# Mutational analysis of a nanobody designed against an ABM domain protein

The target is an ABM domain-containing protein from Planctomycetia, possibly a single domain of it.

Target sequence: MICLAVTFVIKPASEDRAADCFRRLMEHSQSEPGCRMYLFHRCPTDPRKFFVYEQYDDEDALQAHNNSAHYAHYVRQELPPLVESVDLEKYVPL

Starting nanobody (VHH): EVQLVESGGGLVQAGGSLRLSCAASGSIKKIIYVGWYRQAPGKQRVVVASISDDGSTYYSNSVKGRFTISRDNAKNTVYLQMNSLKPEDTAVYYCWLLAQNSKPYWGQGTQVTVSS

Computed backbone of the complex, before any changes:
């Protein structure tokens, strides 16, 4: 099982558009057979800060996510102009 | 403080090949994602290919099987090998880099022109 912890900081004035992208990305990602968890969060004290926790069965499941149509549309096309920074960390469960 | 410089663009006949390079300089943290985007005249900038920190690749349907993205970590350089070029591939090609805890960076663009 592969776990990802990803924090996004969004450019000022882009927060609502990014939130819509994140919500739609979450809905599609949760439908992936190999995706065990995909949950976006918004920071309660910084409206530009978002966090997603992701779990995948294995490397093939993560690859399927990265090559999905929804990943291409939201992560590779829609989100890049909205993002100020990203922090991505990879984990395995204990 | 990252600077991206694309090179390798030019004029080529349909069916030909080009290799684009994107050299990154400055204090580069762990790279999360490097991608190639292109913008044809009067159109939006769209993703072409990308490579993630674990080496996994993505290709848009229009270039899949013809283009290959690769990277040389020792040189902080990402390549786009473009084979079987078509006039529809004519665009300005941009490199885009995302690193840990930093803003995304765009290169200046390199022109690719494919003549029939």

The site has two parts. A helical stretch around target Arg76, Gln77 and Pro80 faces mainly the binder's framework and CDR2, along with Tyr33 of CDR1. A strand from target Glu84 to Glu89, mixing acidic and hydrophobic side chains, faces CDR3. Numbering is sequential along each chain and follows no antibody scheme. All structures and changes in binding are computed, and none is confirmed by measurement.

## Trial 1: Tyr33→Gln + Pro104→Arg

According to the prediction, Tyr33→Gln + Pro104→Arg makes the binder far worse at holding the target. Originally, Tyr33 rests against target Arg76, and Pro104 of CDR3 against target Val83 and Glu84. The variant cannot be placed reliably, so its contacts offer no explanation. The starting sequence remains the working design.

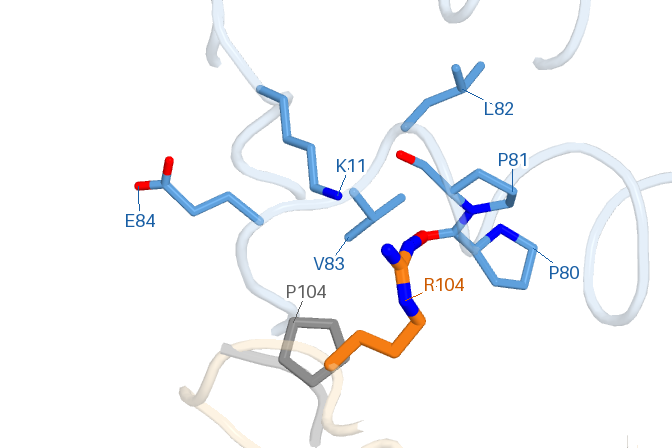
Pro104→Arg near target Pro80, Val83 and Glu84, with the old side chain gray, the new one orange and target residues blue. Each close-up shows one of several predicted models, with close polar atoms joined by dashes; the text follows the consensus of the predictions, so the two can differ.

## Trial 2: Pro104→Ala

The Pro104→Ala substitution greatly enhances predicted affinity and enters the working design. Proline's packing gives way to a backbone-to-backbone hydrogen bond with target Glu84. Alanine has the amide hydrogen that proline lacks, which probably lets CDR3 pair with the target strand. Binder Tyr37 and Trp106 also gain contact with target Pro80, while some packing against target Asp87 and Leu88 is lost.

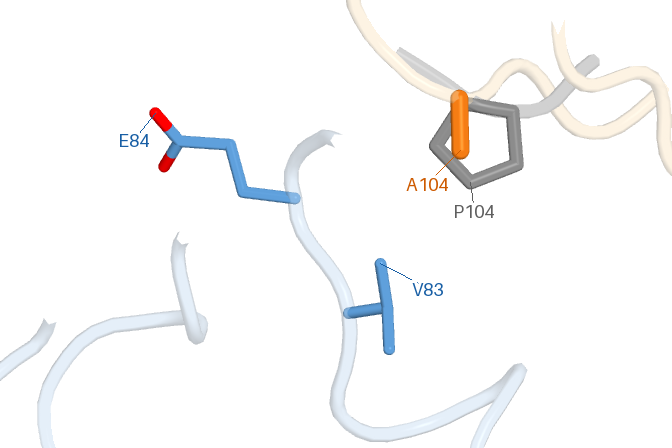
Pro104→Ala beside target Val83 and Glu84.

## Trial 3: Ser50→Tyr + Ala104→Tyr

Ser50→Tyr + Ala104→Tyr is predicted to fall far short of the working design and is discarded. Ser50 of CDR2 hydrogen-bonds to target Arg76, and Ala104 to the backbone of target Glu84. The variant has no dependable pose. Crowding by a large ring is plausible at either position.

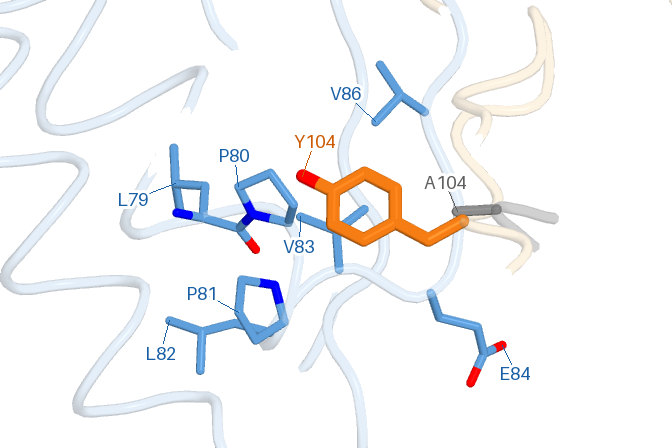
Ala104→Tyr, laid onto the earlier design's pose, near target Pro80, Val83 and Glu84.

## Trial 4: Tyr33→Asp + Gln100→Ile

In the model, Tyr33→Asp + Gln100→Ile weakens the binder's hold, and the pair is dropped. Asp33 turns a marginal contact with target Arg76 into a salt bridge. In CDR3, however, Ile100 only grazes target Leu88, whereas glutamine hydrogen-bonds to target Asp87 and the Leu88 backbone. Losing these bonds may outweigh the new charge pair.

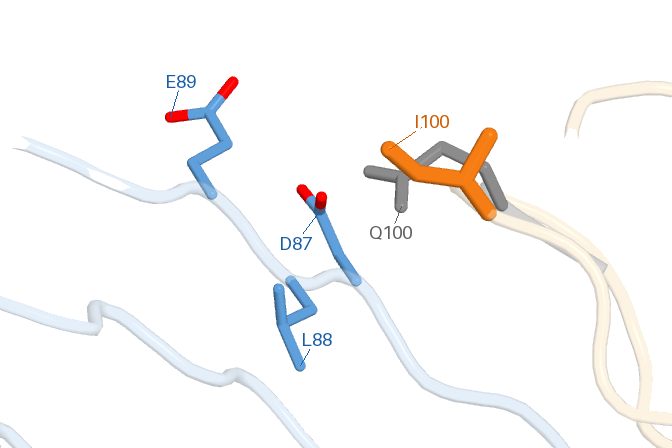
Gln100→Ile beside target Asp87, Leu88 and Glu89.

## Trial 5: Gln100→Asn + Lys103→Pro

Gln100→Asn + Lys103→Pro raises computed affinity, and both mutations are carried forward. The shorter Asn100 gives up the bond to target Asp87 but keeps the one to the Leu88 backbone and packs against that residue. Binder Asn101 picks up contacts with target Val86 and Asp87. Pro103, like lysine, only brushes target Glu84 and Ser85, though it may stiffen CDR3. The two contributions cannot be separated.

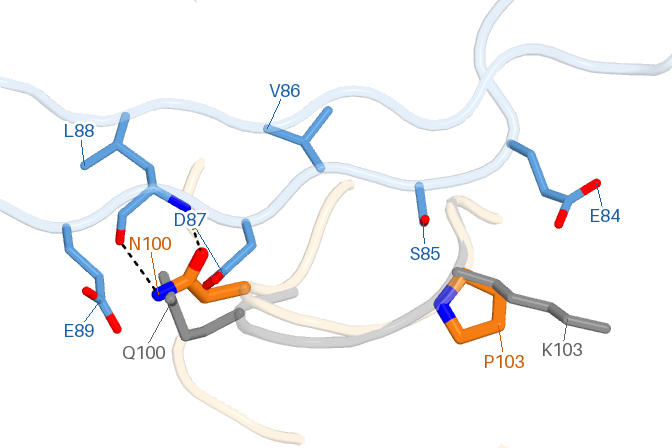
Gln100→Asn + Lys103→Pro along target Glu84 to Glu89.

## Trial 6: Tyr33→Gln + Asn100→Trp

Tyr33→Gln + Asn100→Trp underperforms the working design by a wide predicted margin and is set aside. Gln33 trades packing against target Arg76 for a hydrogen bond to target Tyr71. Trp100 still meets target Leu88 but loses the bond to its backbone. Neighboring Asn101 lets go of target Val86 and Asp87, suggesting disturbed strand pairing.

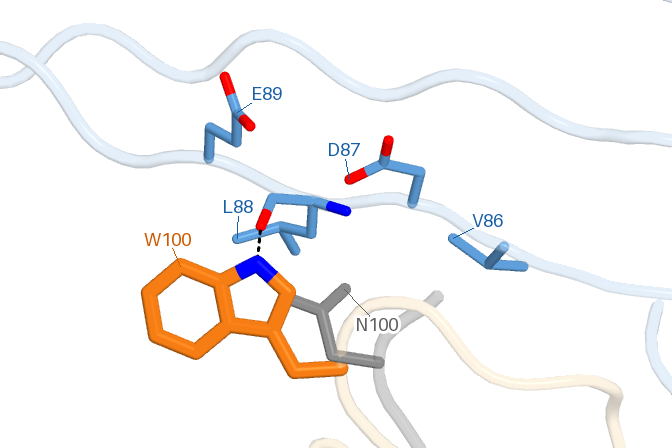
Asn100→Trp beside target Val86 to Glu89.

## Trial 7: Ser52→His

By the prediction, Ser52→His leaves the binder about as good at holding the target, and it is not adopted. Ser52 of CDR2 has no consistent partner, whereas histidine hydrogen-bonds to target Tyr71. That bond may merely replace comparable bonds to water.

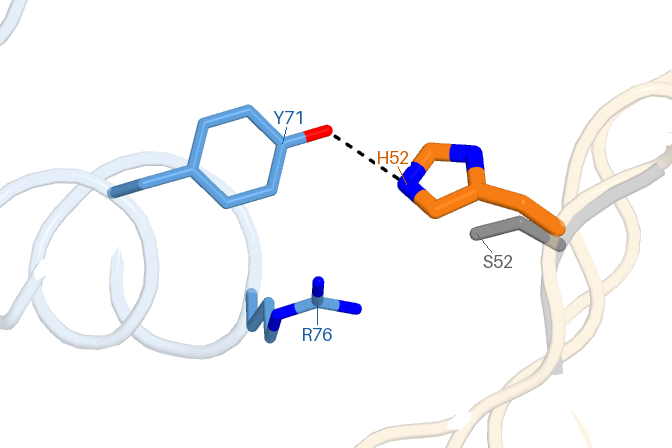
Ser52→His near target Tyr71 and Arg76.

## Trial 8: Tyr58→Asp + Asn101→Lys

Tyr58→Asp + Asn101→Lys is roughly neutral for modelled affinity, so the working design stands. Lys101 keeps the backbone bond to target Val86 and adds salt bridges to target Asp87 and Glu89. In CDR2, Asp58 retains tyrosine's contact with target Arg76 but loses target Ala72. A gain and a loss may cancel.

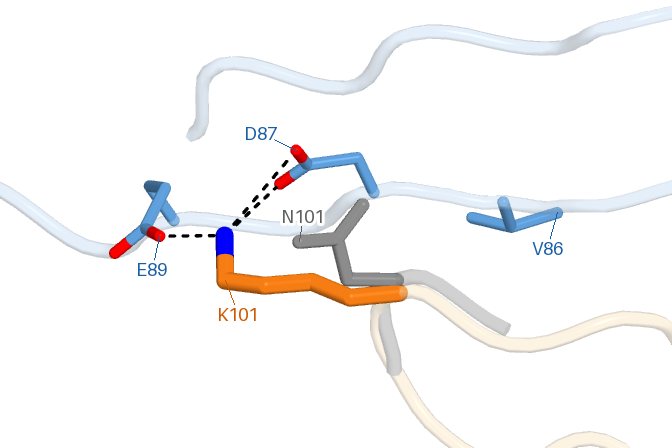
Asn101→Lys beside target Val86, Asp87 and Glu89.

## Trial 9: Tyr33→His + Leu98→Ile

Tyr33→His + Leu98→Ile is computed to trail the working design by far and is not kept. His33 engages target Tyr71 instead of Arg76. Ile98 of CDR3 preserves contact with target Val86 and adds Ser85. As in trial 6, giving up tyrosine's packing against the arginine may be costly, although the branched isoleucine could also contribute.

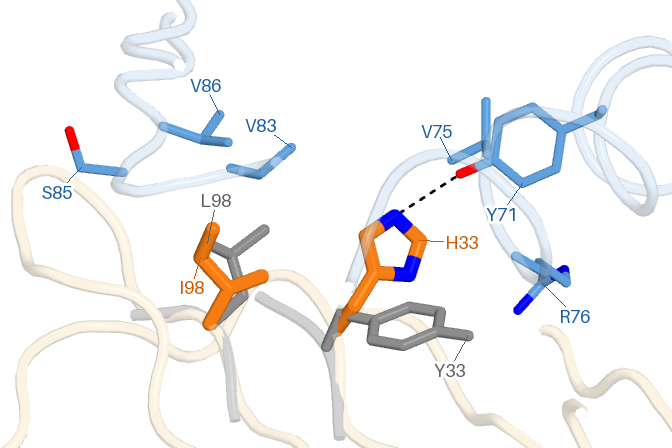
Tyr33→His + Leu98→Ile with target Tyr71, Arg76, Ser85 and Val86.

## Trial 10: Ile32→Leu + Ala99→Met

The model has Ile32→Leu + Ala99→Met improving the binder's hold, and both join the working design. Leu32 of CDR1 lightly touches target Val86 and Leu88, where isoleucine grazes only Leu88. Position 99 of CDR3 scarcely meets target Val86 before or after. These contacts do not explain the gain.

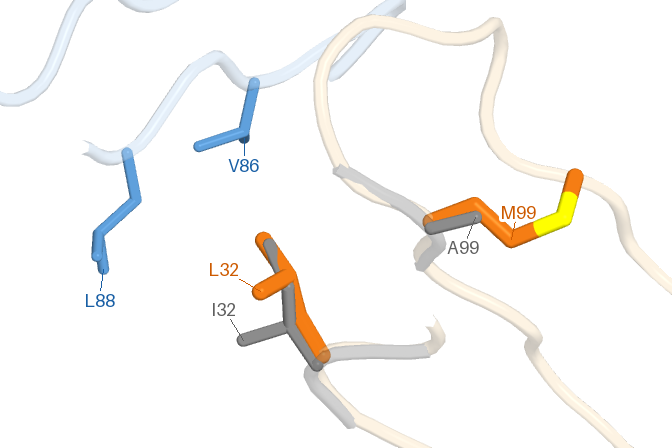
Ile32→Leu + Ala99→Met near target Val86 and Leu88.

## Trial 11: Leu32→His + Ser102→Pro

Leu32→His + Ser102→Pro sharply reduces expected affinity and is discarded. Both positions only skim the target strand before and after, but binder Asn101 loses its packing against target Asp87. Proline may distort the paired CDR3 backbone, or polar histidine may suit the surface at target Leu88 poorly.

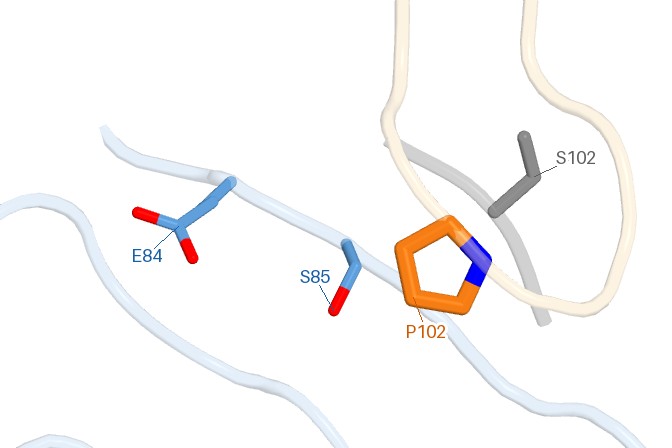
Ser102→Pro beside target Glu84 and Ser85.

## Trial 12: Ser102→His

Ser102→His roughly matches the working design in the prediction, and serine stays. Both residues make only glancing contact with target Glu84, Ser85 and Val86, suggesting that this side chain contributes little directly.

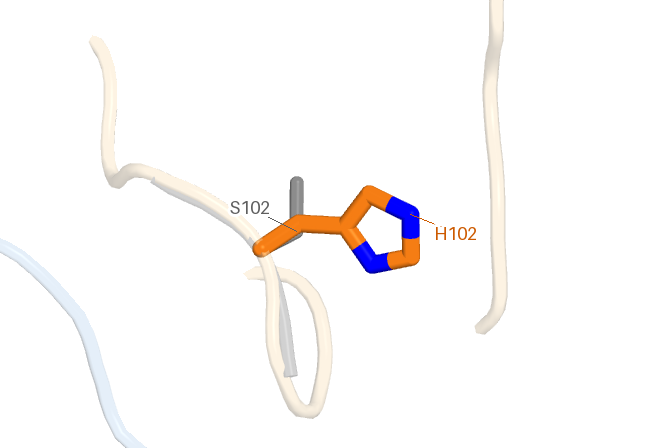
Ser102→His, with no target residue close enough to be drawn.

## Trial 13: Trp96→Ser + Asn101→Phe

Trp96→Ser + Asn101→Phe is predicted to loosen the binder's hold greatly and is dropped. Trp96 of CDR3 lies against target Pro80 and Val83, while Asn101 pairs with target Val86 and contacts Asp87. No reliable pose emerges for the variant. Removing tryptophan's broad hydrophobic surface is one plausible cause, but it is not tested alone.

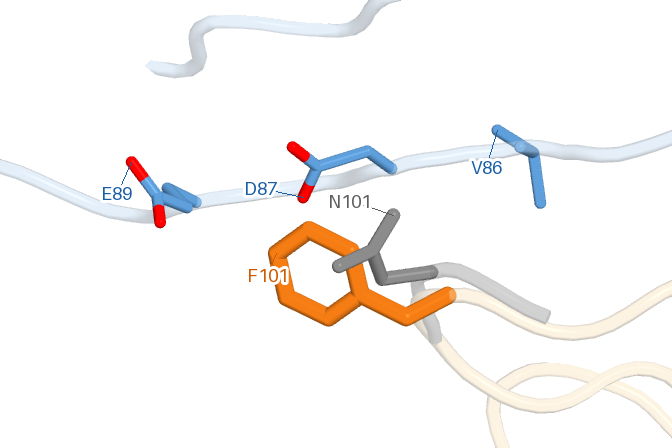
Asn101→Phe near target Val86, Asp87 and Glu89.

## Trial 14: Tyr58→Glu

The Tyr58→Glu substitution lowers predicted affinity and is not retained. Like aspartate in trial 8, glutamate loses target Ala72 and touches target Arg76 without forming a salt bridge. This patch appears to prefer an aromatic face to a complementary charge.

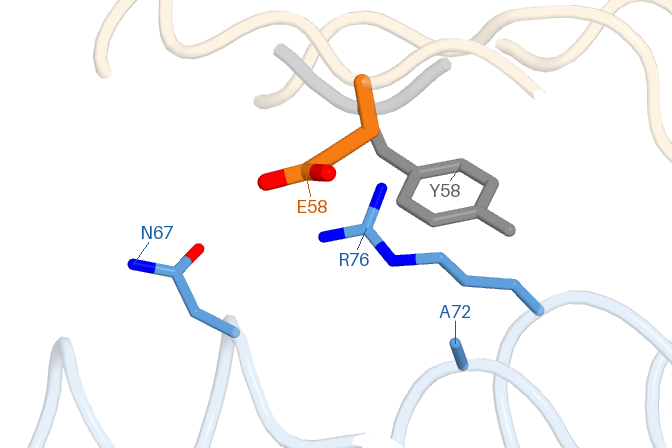
Tyr58→Glu near target Asn67, Ala72 and Arg76.

## Trial 15: Tyr58→Trp + Asn101→Lys

Tyr58→Trp + Asn101→Lys outperforms the working design in the model and replaces it. Trp58 preserves packing against target Ala72 and Arg76, and Lys101 again adds salt bridges to target Asp87 and Glu89. Comparison with trial 8 suggests that lysine pays off when position 58 stays aromatic, although tryptophan itself may supply the gain.

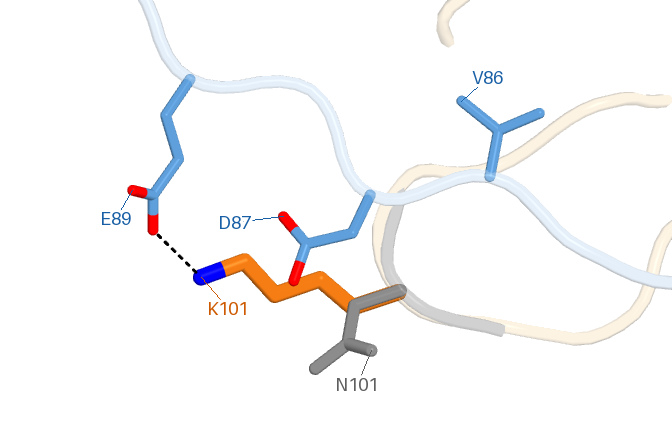
Asn101→Lys with target Val86, Asp87 and Glu89.

## Trial 16: Asn100→Leu + Ala104→Lys

According to the prediction, Asn100→Leu + Ala104→Lys leaves the binder much less able to hold the target, and neither is kept. The variant's placement is uncertain, so explanations are tentative. Leucine cannot reproduce asparagine's side-chain bond to the target Leu88 backbone, and lysine may be too large where Ala104 pairs with target Glu84.

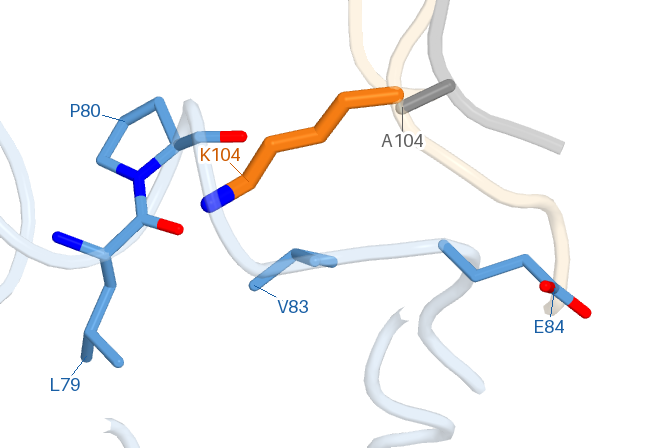
Ala104→Lys, laid onto the earlier design's pose, near target Pro80, Val83 and Glu84.

## Final design

The best design comes from trial 15 and is predicted to bind far better than the start, with a confidently modelled interface. It carries Ile32→Leu + Tyr58→Trp + Ala99→Met + Gln100→Asn + Asn101→Lys + Lys103→Pro + Pro104→Ala.

Final sequence: EVQLVESGGGLVQAGGSLRLSCAASGSIKKILYVGWYRQAPGKQRVVVASISDDGSTWYSNSVKGRFTISRDNAKNTVYLQMNSLKPEDTAVYYCWLLMNKSPAYWGQGTQVTVSS

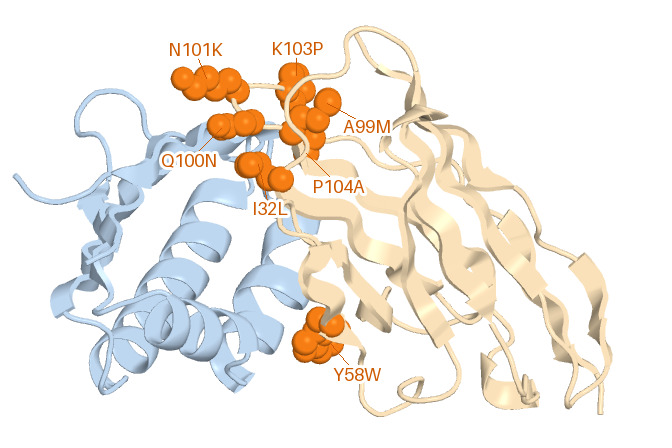
The final complex, with the target pale blue, the binder pale orange and side chains that differ from the start as orange spheres.

## What the predictions favor

Along the target strand, the predictions favor backbone pairing, from binder 104 to target Glu84 and from binder 101 to target Val86. Alanine at 104 is the only gain isolated by a single mutation. The best design also has a short amide at 100 bonding to the target Leu88 backbone, a lysine at 101 reaching target Asp87 and Glu89, and hydrophobic Leu98 against target Val86.

On the helical side, they favor aromatic residues at binder 33 and 58 around target Arg76, with small, polar Ser50 bonding to it. Binder Tyr37, Trp96 and Trp106 cover target Pro80, and the unmutated framework residues 45 to 47 hold target Gln77.

They disfavor an acidic residue at binder 58. On the weaker evidence of paired mutations, they also argue against bulky residues at 104, hydrophobic residues at 100, proline at 102 and replacement of Tyr33 or Trp96. An added hydrogen bond or salt bridge does not by itself ensure better predicted binding.